# A helical minibinder against a Eubacteriales glyoxalase

The target is a glyoxalase from Eubacteriales, or possibly one domain of it. Its site is a patch of strands and adjoining loops that offers both hydrophobic side chains and backbone groups available for hydrogen bonding.

Target sequence: MKLKNPMLVVTNMDRSVAFYQAVLGLHVVLDFGANKTLTGGLALQTLETYREFLGTDQVFFGGNDFEVYFEEDDFDRFAAKLSQCGVEYVHPVKEHAWGQRVVRFYDPDRHIIEVGENMKAVCRRFLASGLTPEQTAARMDVPMKFVNACM

Starting binder, 68 residues: GMTQEEASDYLMEIGDGIQASEELSEEEKDALYAALLDAHGEFMKNGSVSEETARYLEELYERYVINQ

The two are predicted to dock like this:
Amino acid sequence: MKLKNPMLVVTNMDRSVAFYQAVLGLHVVLDFGANKTLTGGLALQTLETYREFLGTDQVFFGGNDFEVYFEEDDFDRFAAKLSQCGVEYVHPVKEHAWGQRVVRFYDPDRHIIEVGENMKAVCRRFLASGLTPEQTAARMDVPMKFVNACM
Amino acid sequence: GMTQEEASDYLMEIGDGIQASEELSEEEKDALYAALLDAHGEFMKNGSVSEETARYLEELYERYVINQ
Repeated sequence: MKLKNPMLVVTNMDRSVAFYQAVLGLHVVLDFGANKTLTGGLALQTLETYREFLGTDQVFFGGNDFEVYFEEDDFDRFAAKLSQCGVEYVHPVKEHAWGQRVVRFYDPDRHIIEVGENMKAVCRRFLASGLTPEQTAARMDVPMKFVNACM
Repeated sequence: GMTQEEASDYLMEIGDGIQASEELSEEEKDALYAALLDAHGEFMKNGSVSEETARYLEELYERYVINQ
């Protein structure tokens, strides 16, 4: 068994493609018509075809019980861009106890997207602030091996 | 002959390599994504790509997947 492409059902393909490109920098690589796969492996499926495949009209949006997670290498730049995109936030930028910043927002069909700061970037930020490798490992609650790999 | 799944996986690898590039401008990335989409369309229509397209994809794979 191999996990392949997570798939989001979308009510307007062109709108969703434009959203994922403008907000997350994802691009269509595979185009099967009613199904498109973006860079990173996220797939989009039109609602109409998905209903046909299921044999039911019972497709519901906005349940808040699923998310797609993305890692961002330049979180400050992303957060600034996101603030100009007019998205509906689930919550504002938050910092976890281990120093990682995250943000959650809705896509056009109310799927939750989480974007999290690259943990190597968090590590480098703590080191640049003057923490020793040992202090950084303790601060982030990660093994010394992880901190050493960031150097 | 590649299967459709193998061709899809190959193109996705190249696309991910392009996205990860720190050397490419956004305009250069956009041009390369368009080329990948064209190659996928060619495969879907014909069951394969031309030798010219195959060589181009191999060059992109070498540059953005292997040597990055």

All structures and binding outcomes here are computational predictions, and none comes from an assay.

The site centres on target Val29, Leu30, Asp31 and Phe32, with Lys4, His27, Thr37, Thr39 and Gly40 around them. Two binder helices cover it. The first presents residues including Glu5, Leu11 and Met12, and the second presents Asp30, Tyr33, Leu36, His40 and Met44. Each mutant is made from, and compared with, the best design so far, called the reference.

## Around target Val29 to Phe32

Consider L11V. Relative to the reference, the predicted affinity is lowered. Binder Leu11 rests against target Leu30, and valine keeps that contact. Elsewhere, binder Leu37 gains contact with target Val29 and Leu30, while binder His40 loses its packing and backbone hydrogen bond with target Asp31. The shorter side chain may therefore alter how both helices sit. Leucine stays.

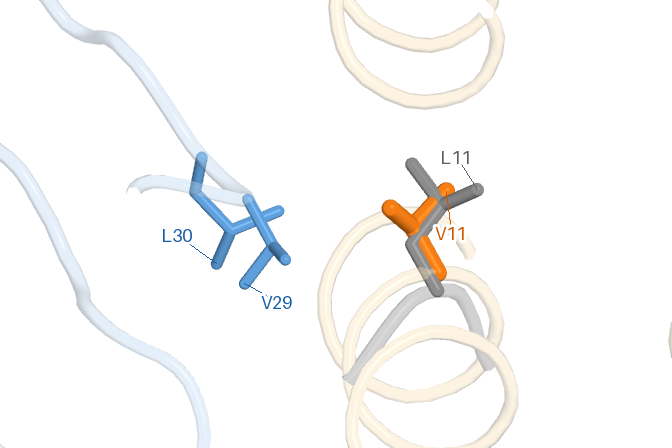
L11V beside target Val29 and Leu30, with the old side chain in gray, the new one in orange and target residues in blue. Dashes in these pictures mark polar contacts in a single prediction; only those that persist from model to model count as bonds in the text.

The binder is changed by H40G, and what follows for predicted binding is impairment. Binder His40 lies against target Leu30, Asp31 and Phe32 and hydrogen-bonds to the Asp31 backbone. Glycine makes no steady contact and generally weakens a helix as well. A new contact between binder Leu37 and target Val29 apparently cannot compensate, and the change is dropped.

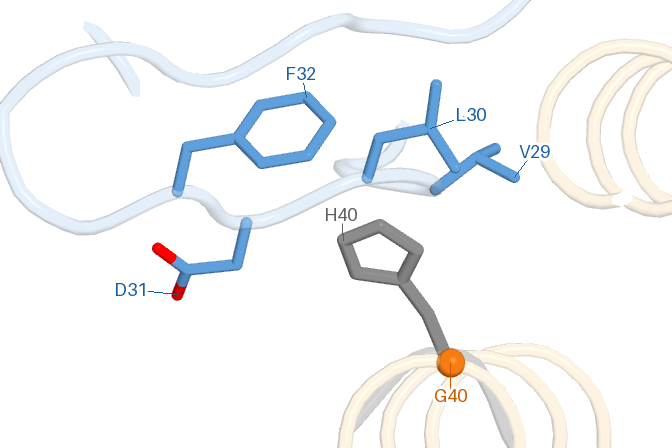
H40G with target Val29, Leu30, Asp31 and Phe32.

Following L36W, modelled binding is greatly reduced. In the reference, binder Leu36 meets target Val29, a pairing of two aliphatic side chains. The mutant cannot be placed reliably on the target, so its contacts are unknown, though the indole ring is plausibly too large for the space. Leucine is retained.

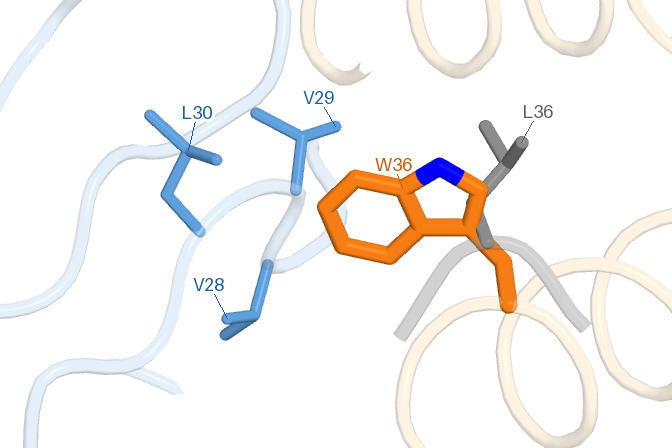
L36W with target Val28, Val29 and Leu30.

With H40L, binding drops sharply, per the model. No dependable binding geometry emerges, and the reference stands. Leucine could in principle cover target Leu30 and Phe32, but its side chain cannot replace histidine's hydrogen bond to the target backbone. This suggests that hydrophobic bulk is not enough here.

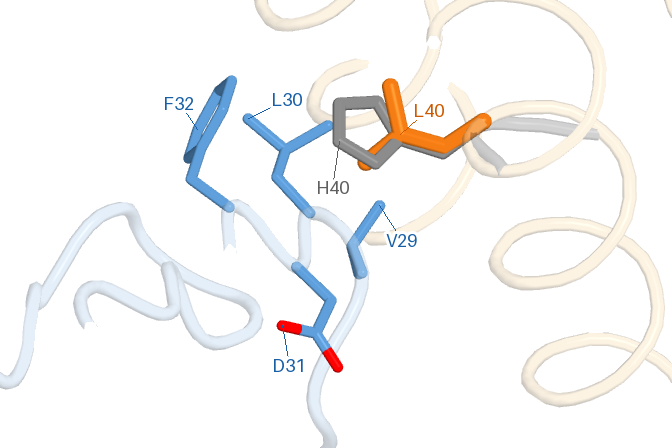
H40L, laid onto the reference pose, with target Val29, Leu30, Asp31 and Phe32.

Put simply, Q4F/Y33T/H40V is predicted to make the binder stick far less tightly. In the reference, binder Gln4 only grazes target Phe32, binder Tyr33 covers target His27 and Thr39, and binder His40 bonds to the target backbone. The mutant's placement is uncertain, and this comparison cannot divide the blame among the three changes. None is kept.

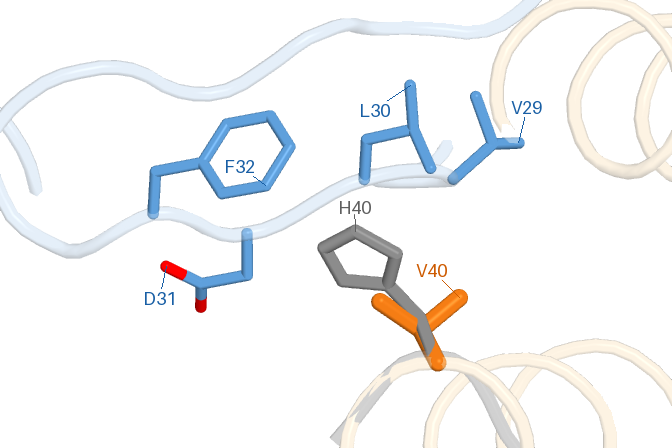
The H40V change of Q4F/Y33T/H40V, with target Val29, Leu30, Asp31 and Phe32.

## Target Lys4, Val29 and the His27 loop

The E5D mutant is expected to bind about as tightly as the reference. Binder Glu5, in the first helix, forms a salt bridge with target Lys4, whereas aspartate, one methylene shorter, makes no lasting contact. The bridge seems to contribute little, perhaps because binder Asp9 pairs with the same lysine. Glutamate remains.

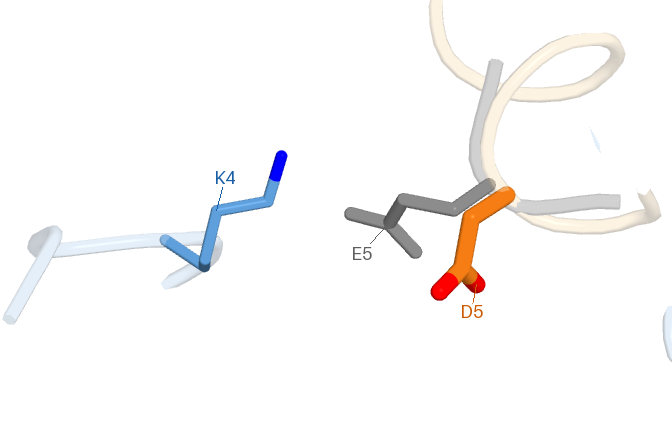
E5D with target Lys4.

Consider L36Y. The computed affinity falls far below that of the reference. Tyrosine preserves the contact with target Val29 and adds a hydrogen bond to its backbone. Binder Asp30 also gains a bond to target Gln21, while binder Met12 loses touch with target Thr39. These contacts do not explain so large a loss, although accommodating the ring may carry a cost. The change is discarded.

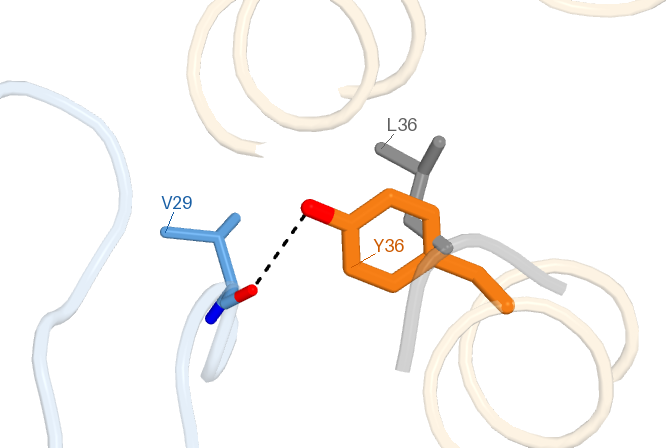
L36Y with target Val29.

The binder is changed by Y33Q, and the predicted result is enhanced binding. Binder Tyr33 lies across target His27 and Thr39, while glutamine touches only His27. Binder Gln19 trades its hydrogen bond to target Thr39 for one to the backbone of target Gly25, and the bridge from binder Glu5 to target Lys4 disappears. The gain has no obvious source in these contacts, though a flexible side chain may let the binder settle differently. This mutant becomes the reference.

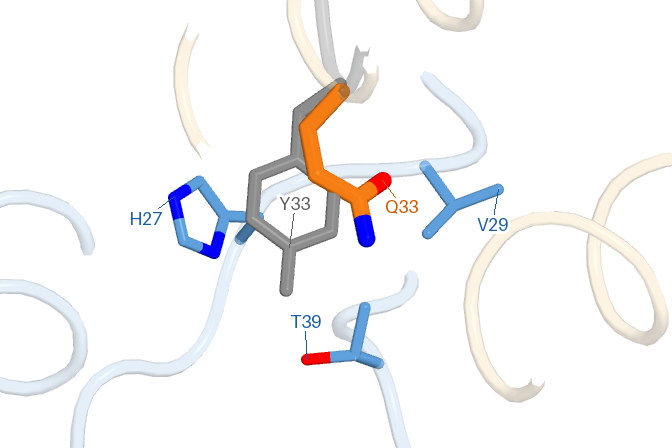
Y33Q with target His27, Val29 and Thr39.

Following D30A, computed binding is much weaker. Binder Asp30, in the second helix, hydrogen-bonds to target His27, which alanine scarcely reaches. Losing this polar link is a likely cause in the present sequence, and the reference keeps its aspartate.

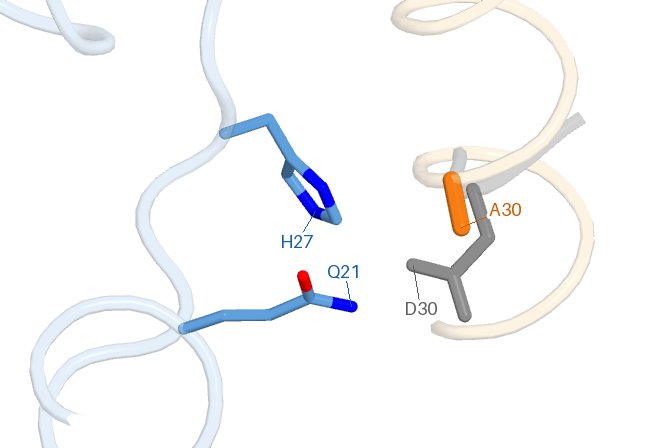
D30A with target Gln21 and His27.

## Where the helices cross the target strands

With G15A, binding holds about steady, per the model. Binder Gly15, in the first helix, only brushes target Val29 and Thr39, and alanine's methyl group makes a fuller contact with Val29. Binder Gln19, however, loses its bond to the backbone of target Gly25. The effects may cancel, and the reference is unchanged.

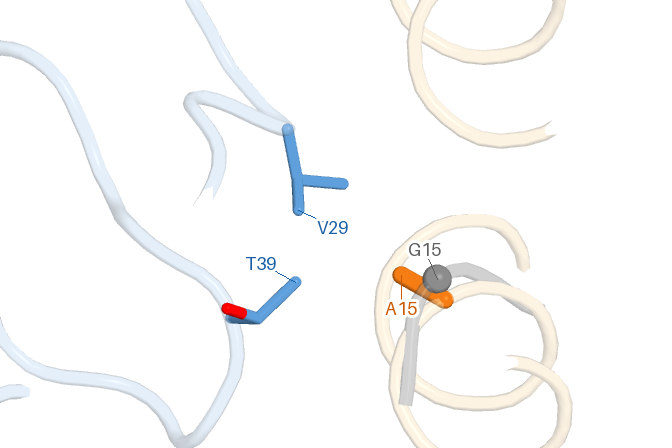
G15A with target Val29 and Thr39.

Put simply, H40V alone makes the binder stick far less tightly in the prediction. The contacts of binder His40 with target Leu30, Asp31 and Phe32 give way to an ill-defined complex. Valine is short, poorly suited to helices and unable to hydrogen-bond through its side chain. It is rejected, and it could have been enough to account for the earlier loss with Q4F/Y33T/H40V.

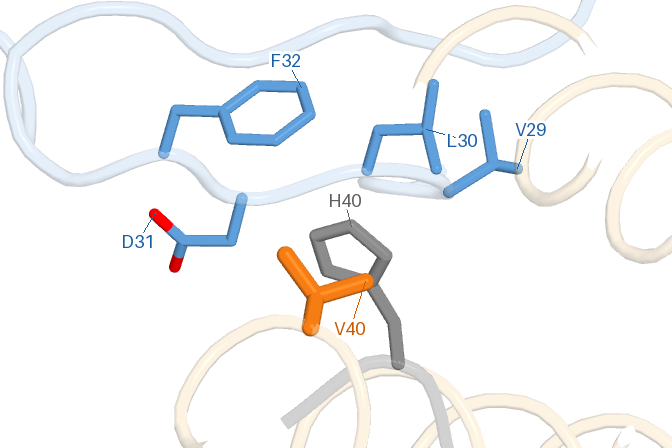
H40V with target Val29, Leu30, Asp31 and Phe32.

The complex with the D16A/H40R/M44Q mutant is predicted to be far weaker than that with the reference. The changes remove the bond from binder Asp16 to the backbone of target Gly40, put a long cation in place of binder His40, and swap binder Met44, which lies on target Phe32, for a polar residue. With no trustworthy arrangement to inspect, their effects cannot be separated. All three are set aside.

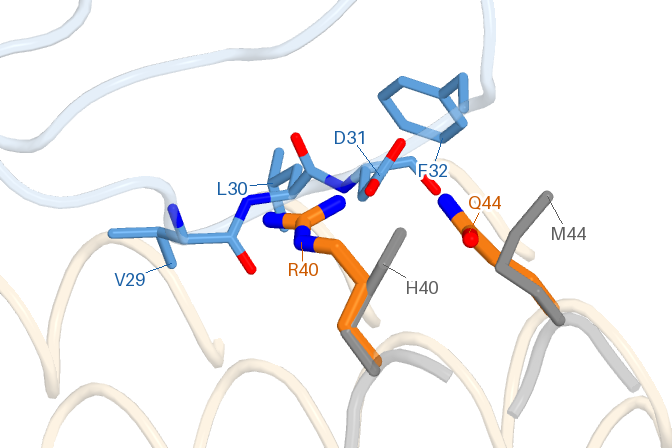
H40R and M44Q, laid onto the reference pose, with target Val29, Leu30, Asp31 and Phe32.

Consider H40F. Relative to the reference, the expected affinity is greatly lowered, and the binder finds no convincing position. Phenylalanine offers a flat ring, as histidine does, but it is larger and has no nitrogen to bond with the backbone of target Asp31. Aromatic character alone appears insufficient, so histidine stays.

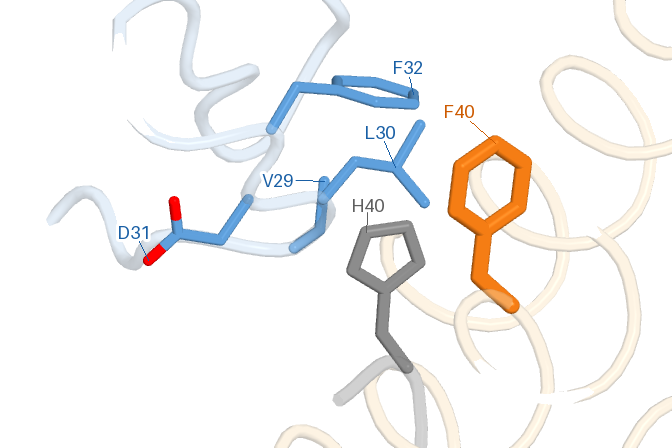
H40F with target Val29, Leu30, Asp31 and Phe32.

The binder is changed by L36A, and modelled binding is severely impaired. In this reference, binder Leu36 touches target Val29 only lightly, and alanine makes no steady contact. Binder Gln19 now meets target His27, and binder Gln33 and Leu37 meet target Val29. In the first helix, however, binder Leu11 parts from target Leu30, and binder Met12 from target Val29 and Thr37. The leucine, which is kept, may support the packing of its neighbours more than its own contact suggests.

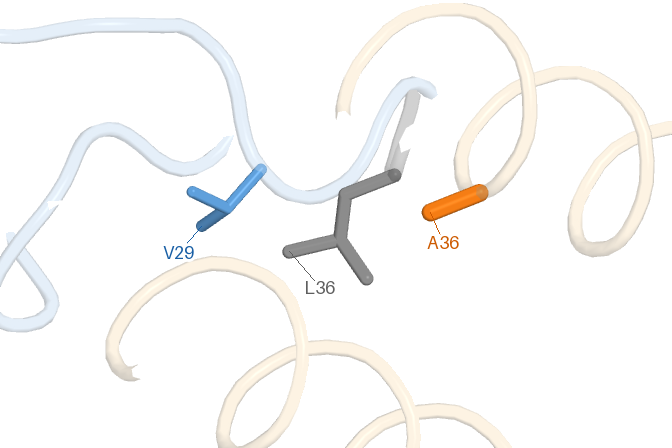
L36A with target Val29.

Following M12F, predicted binding is strongly reduced. Binder Met12 spans target Val29, Leu30 and Thr37, whereas the mutant cannot be positioned with confidence. A flexible, unbranched side chain probably follows this surface in a way that a rigid ring cannot. Methionine remains.

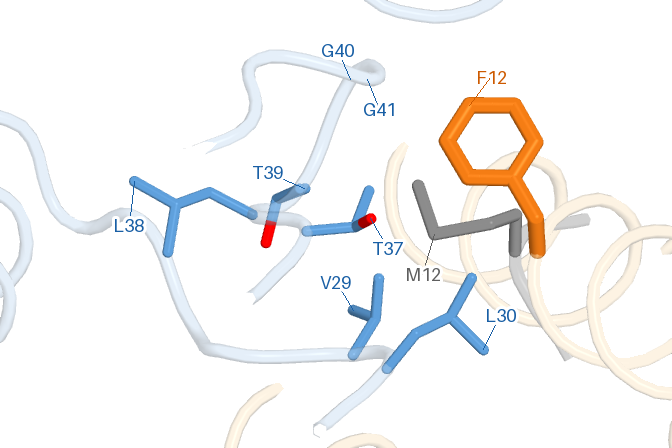
M12F with target Val29, Leu30 and Thr37 through Gly41.

## Target His27, Thr39 and the rim of the site

With G15A/E22K/D30A, binding rises, per the model. Binder Ala15 settles against target Val29, which glycine only skimmed. In a binder loop, Glu22 has no steady partner, but its replacement Lys22 forms a salt bridge with target Asp73. Binder Ala30 gives up the hydrogen bond to target His27. Meanwhile, binder Gln33 gains contact with target Thr39, and binder Gln19 loses its bond to target Gly25.

On the same reference, G15A alone is about neutral and D30A alone is very damaging. The new salt bridge is thus an attractive explanation, but E22K is not tested by itself, so the credit belongs to the combination. All three changes enter the reference.

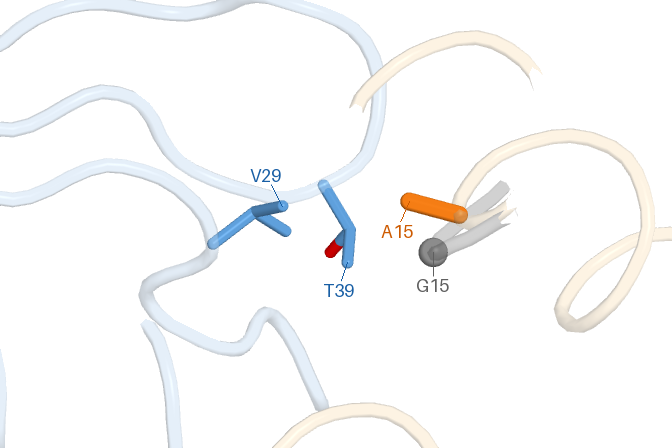
The G15A change of G15A/E22K/D30A, with target Val29 and Thr39.

Put simply, Q33Y is expected to make the binder stick more tightly. The restored tyrosine touches target His27 and Thr39, as glutamine does in this reference. Binder Leu37 gains contact with target Val29, while binder Ser8 leaves target Leu30 and binder Gln19 leaves target Thr39. Because the opposite change is favored in the starting sequence, the preference at this position seems to depend on the three intervening changes. The mutant becomes the reference.

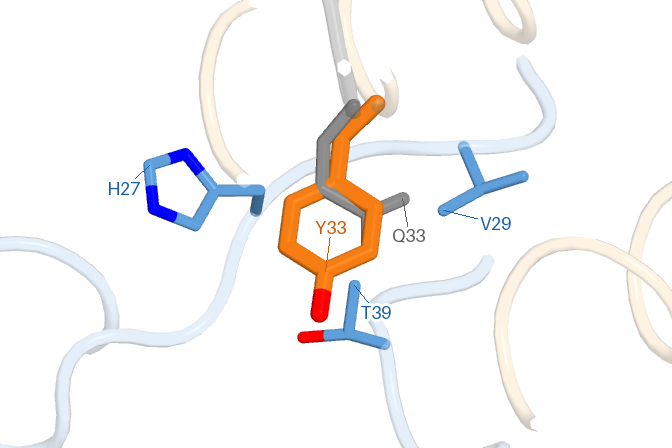
Q33Y with target His27, Val29 and Thr39.

The Y33S mutant is computed to bind less tightly than the reference. Serine still touches target His27 but loses Thr39, and binder Leu37 separates from target Val29. Contacts return between binder Ser8 and target Leu30 and between binder Met12 and target Thr39, as does the bond from binder Asp16 to the backbone of target Gly40. These apparently do not make up for the longer side chain's coverage, and tyrosine is retained.

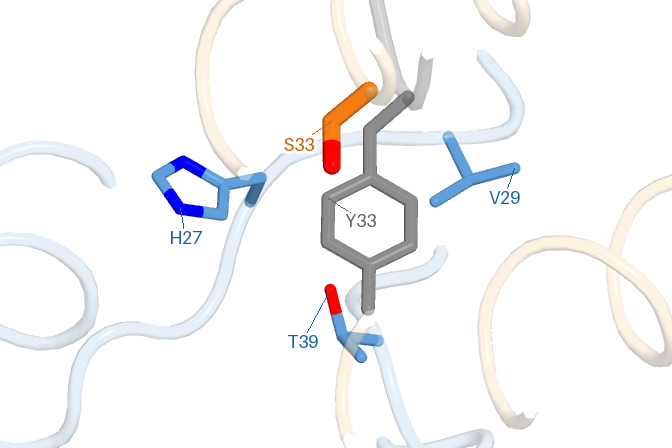
Y33S with target His27, Val29 and Thr39.

## The interface as a whole

The best design differs from the start by G15A/E22K/D30A. It is predicted to bind far better, and its interface is modelled with confidence.

Final sequence: GMTQEEASDYLMEIADGIQASKELSEEEKAALYAALLDAHGEFMKNGSVSEETARYLEELYERYVINQ

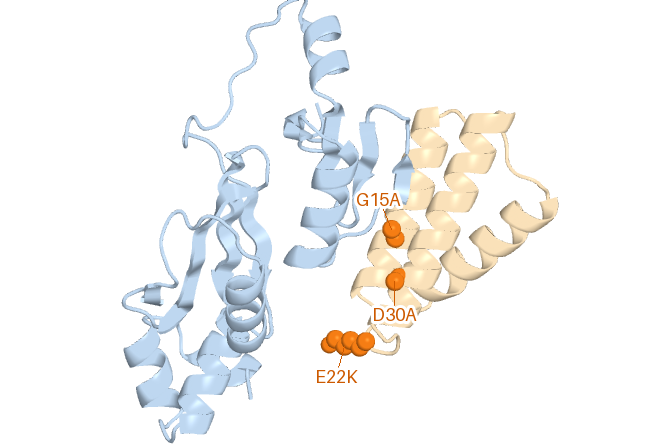
The whole final complex, with the target in pale blue, the binder in pale orange and the side chains that differ from the start as orange spheres.

The predictions favor a binder that covers target Val29 and Leu30 with nonaromatic, hydrophobic side chains. Binder Leu11, Met12 and Leu36 each outperform the replacements tried, and Ala15 and Leu37 complete the patch. Beside it, the predictions favor histidine at binder position 40, probably because it combines close packing with a hydrogen bond to the backbone of target Asp31. Binder Gln4 and Met44 meet target Phe32, though neither is tested alone.

At the rim, the preferences depend on context. Binder Lys22, paired with target Asp73, is favored together with Ala15 and Ala30, and in that setting tyrosine at position 33 suits target His27 and Thr39 better than glutamine or serine does. Binder Asp9 pairs with target Lys4, and a second bridge to that lysine appears dispensable.

On the binder, the predictions argue against replacing His40, placing aromatic rings at positions 12 or 36, shortening Leu11 or Leu36, and removing the Asp30 hydrogen bond without accompanying changes.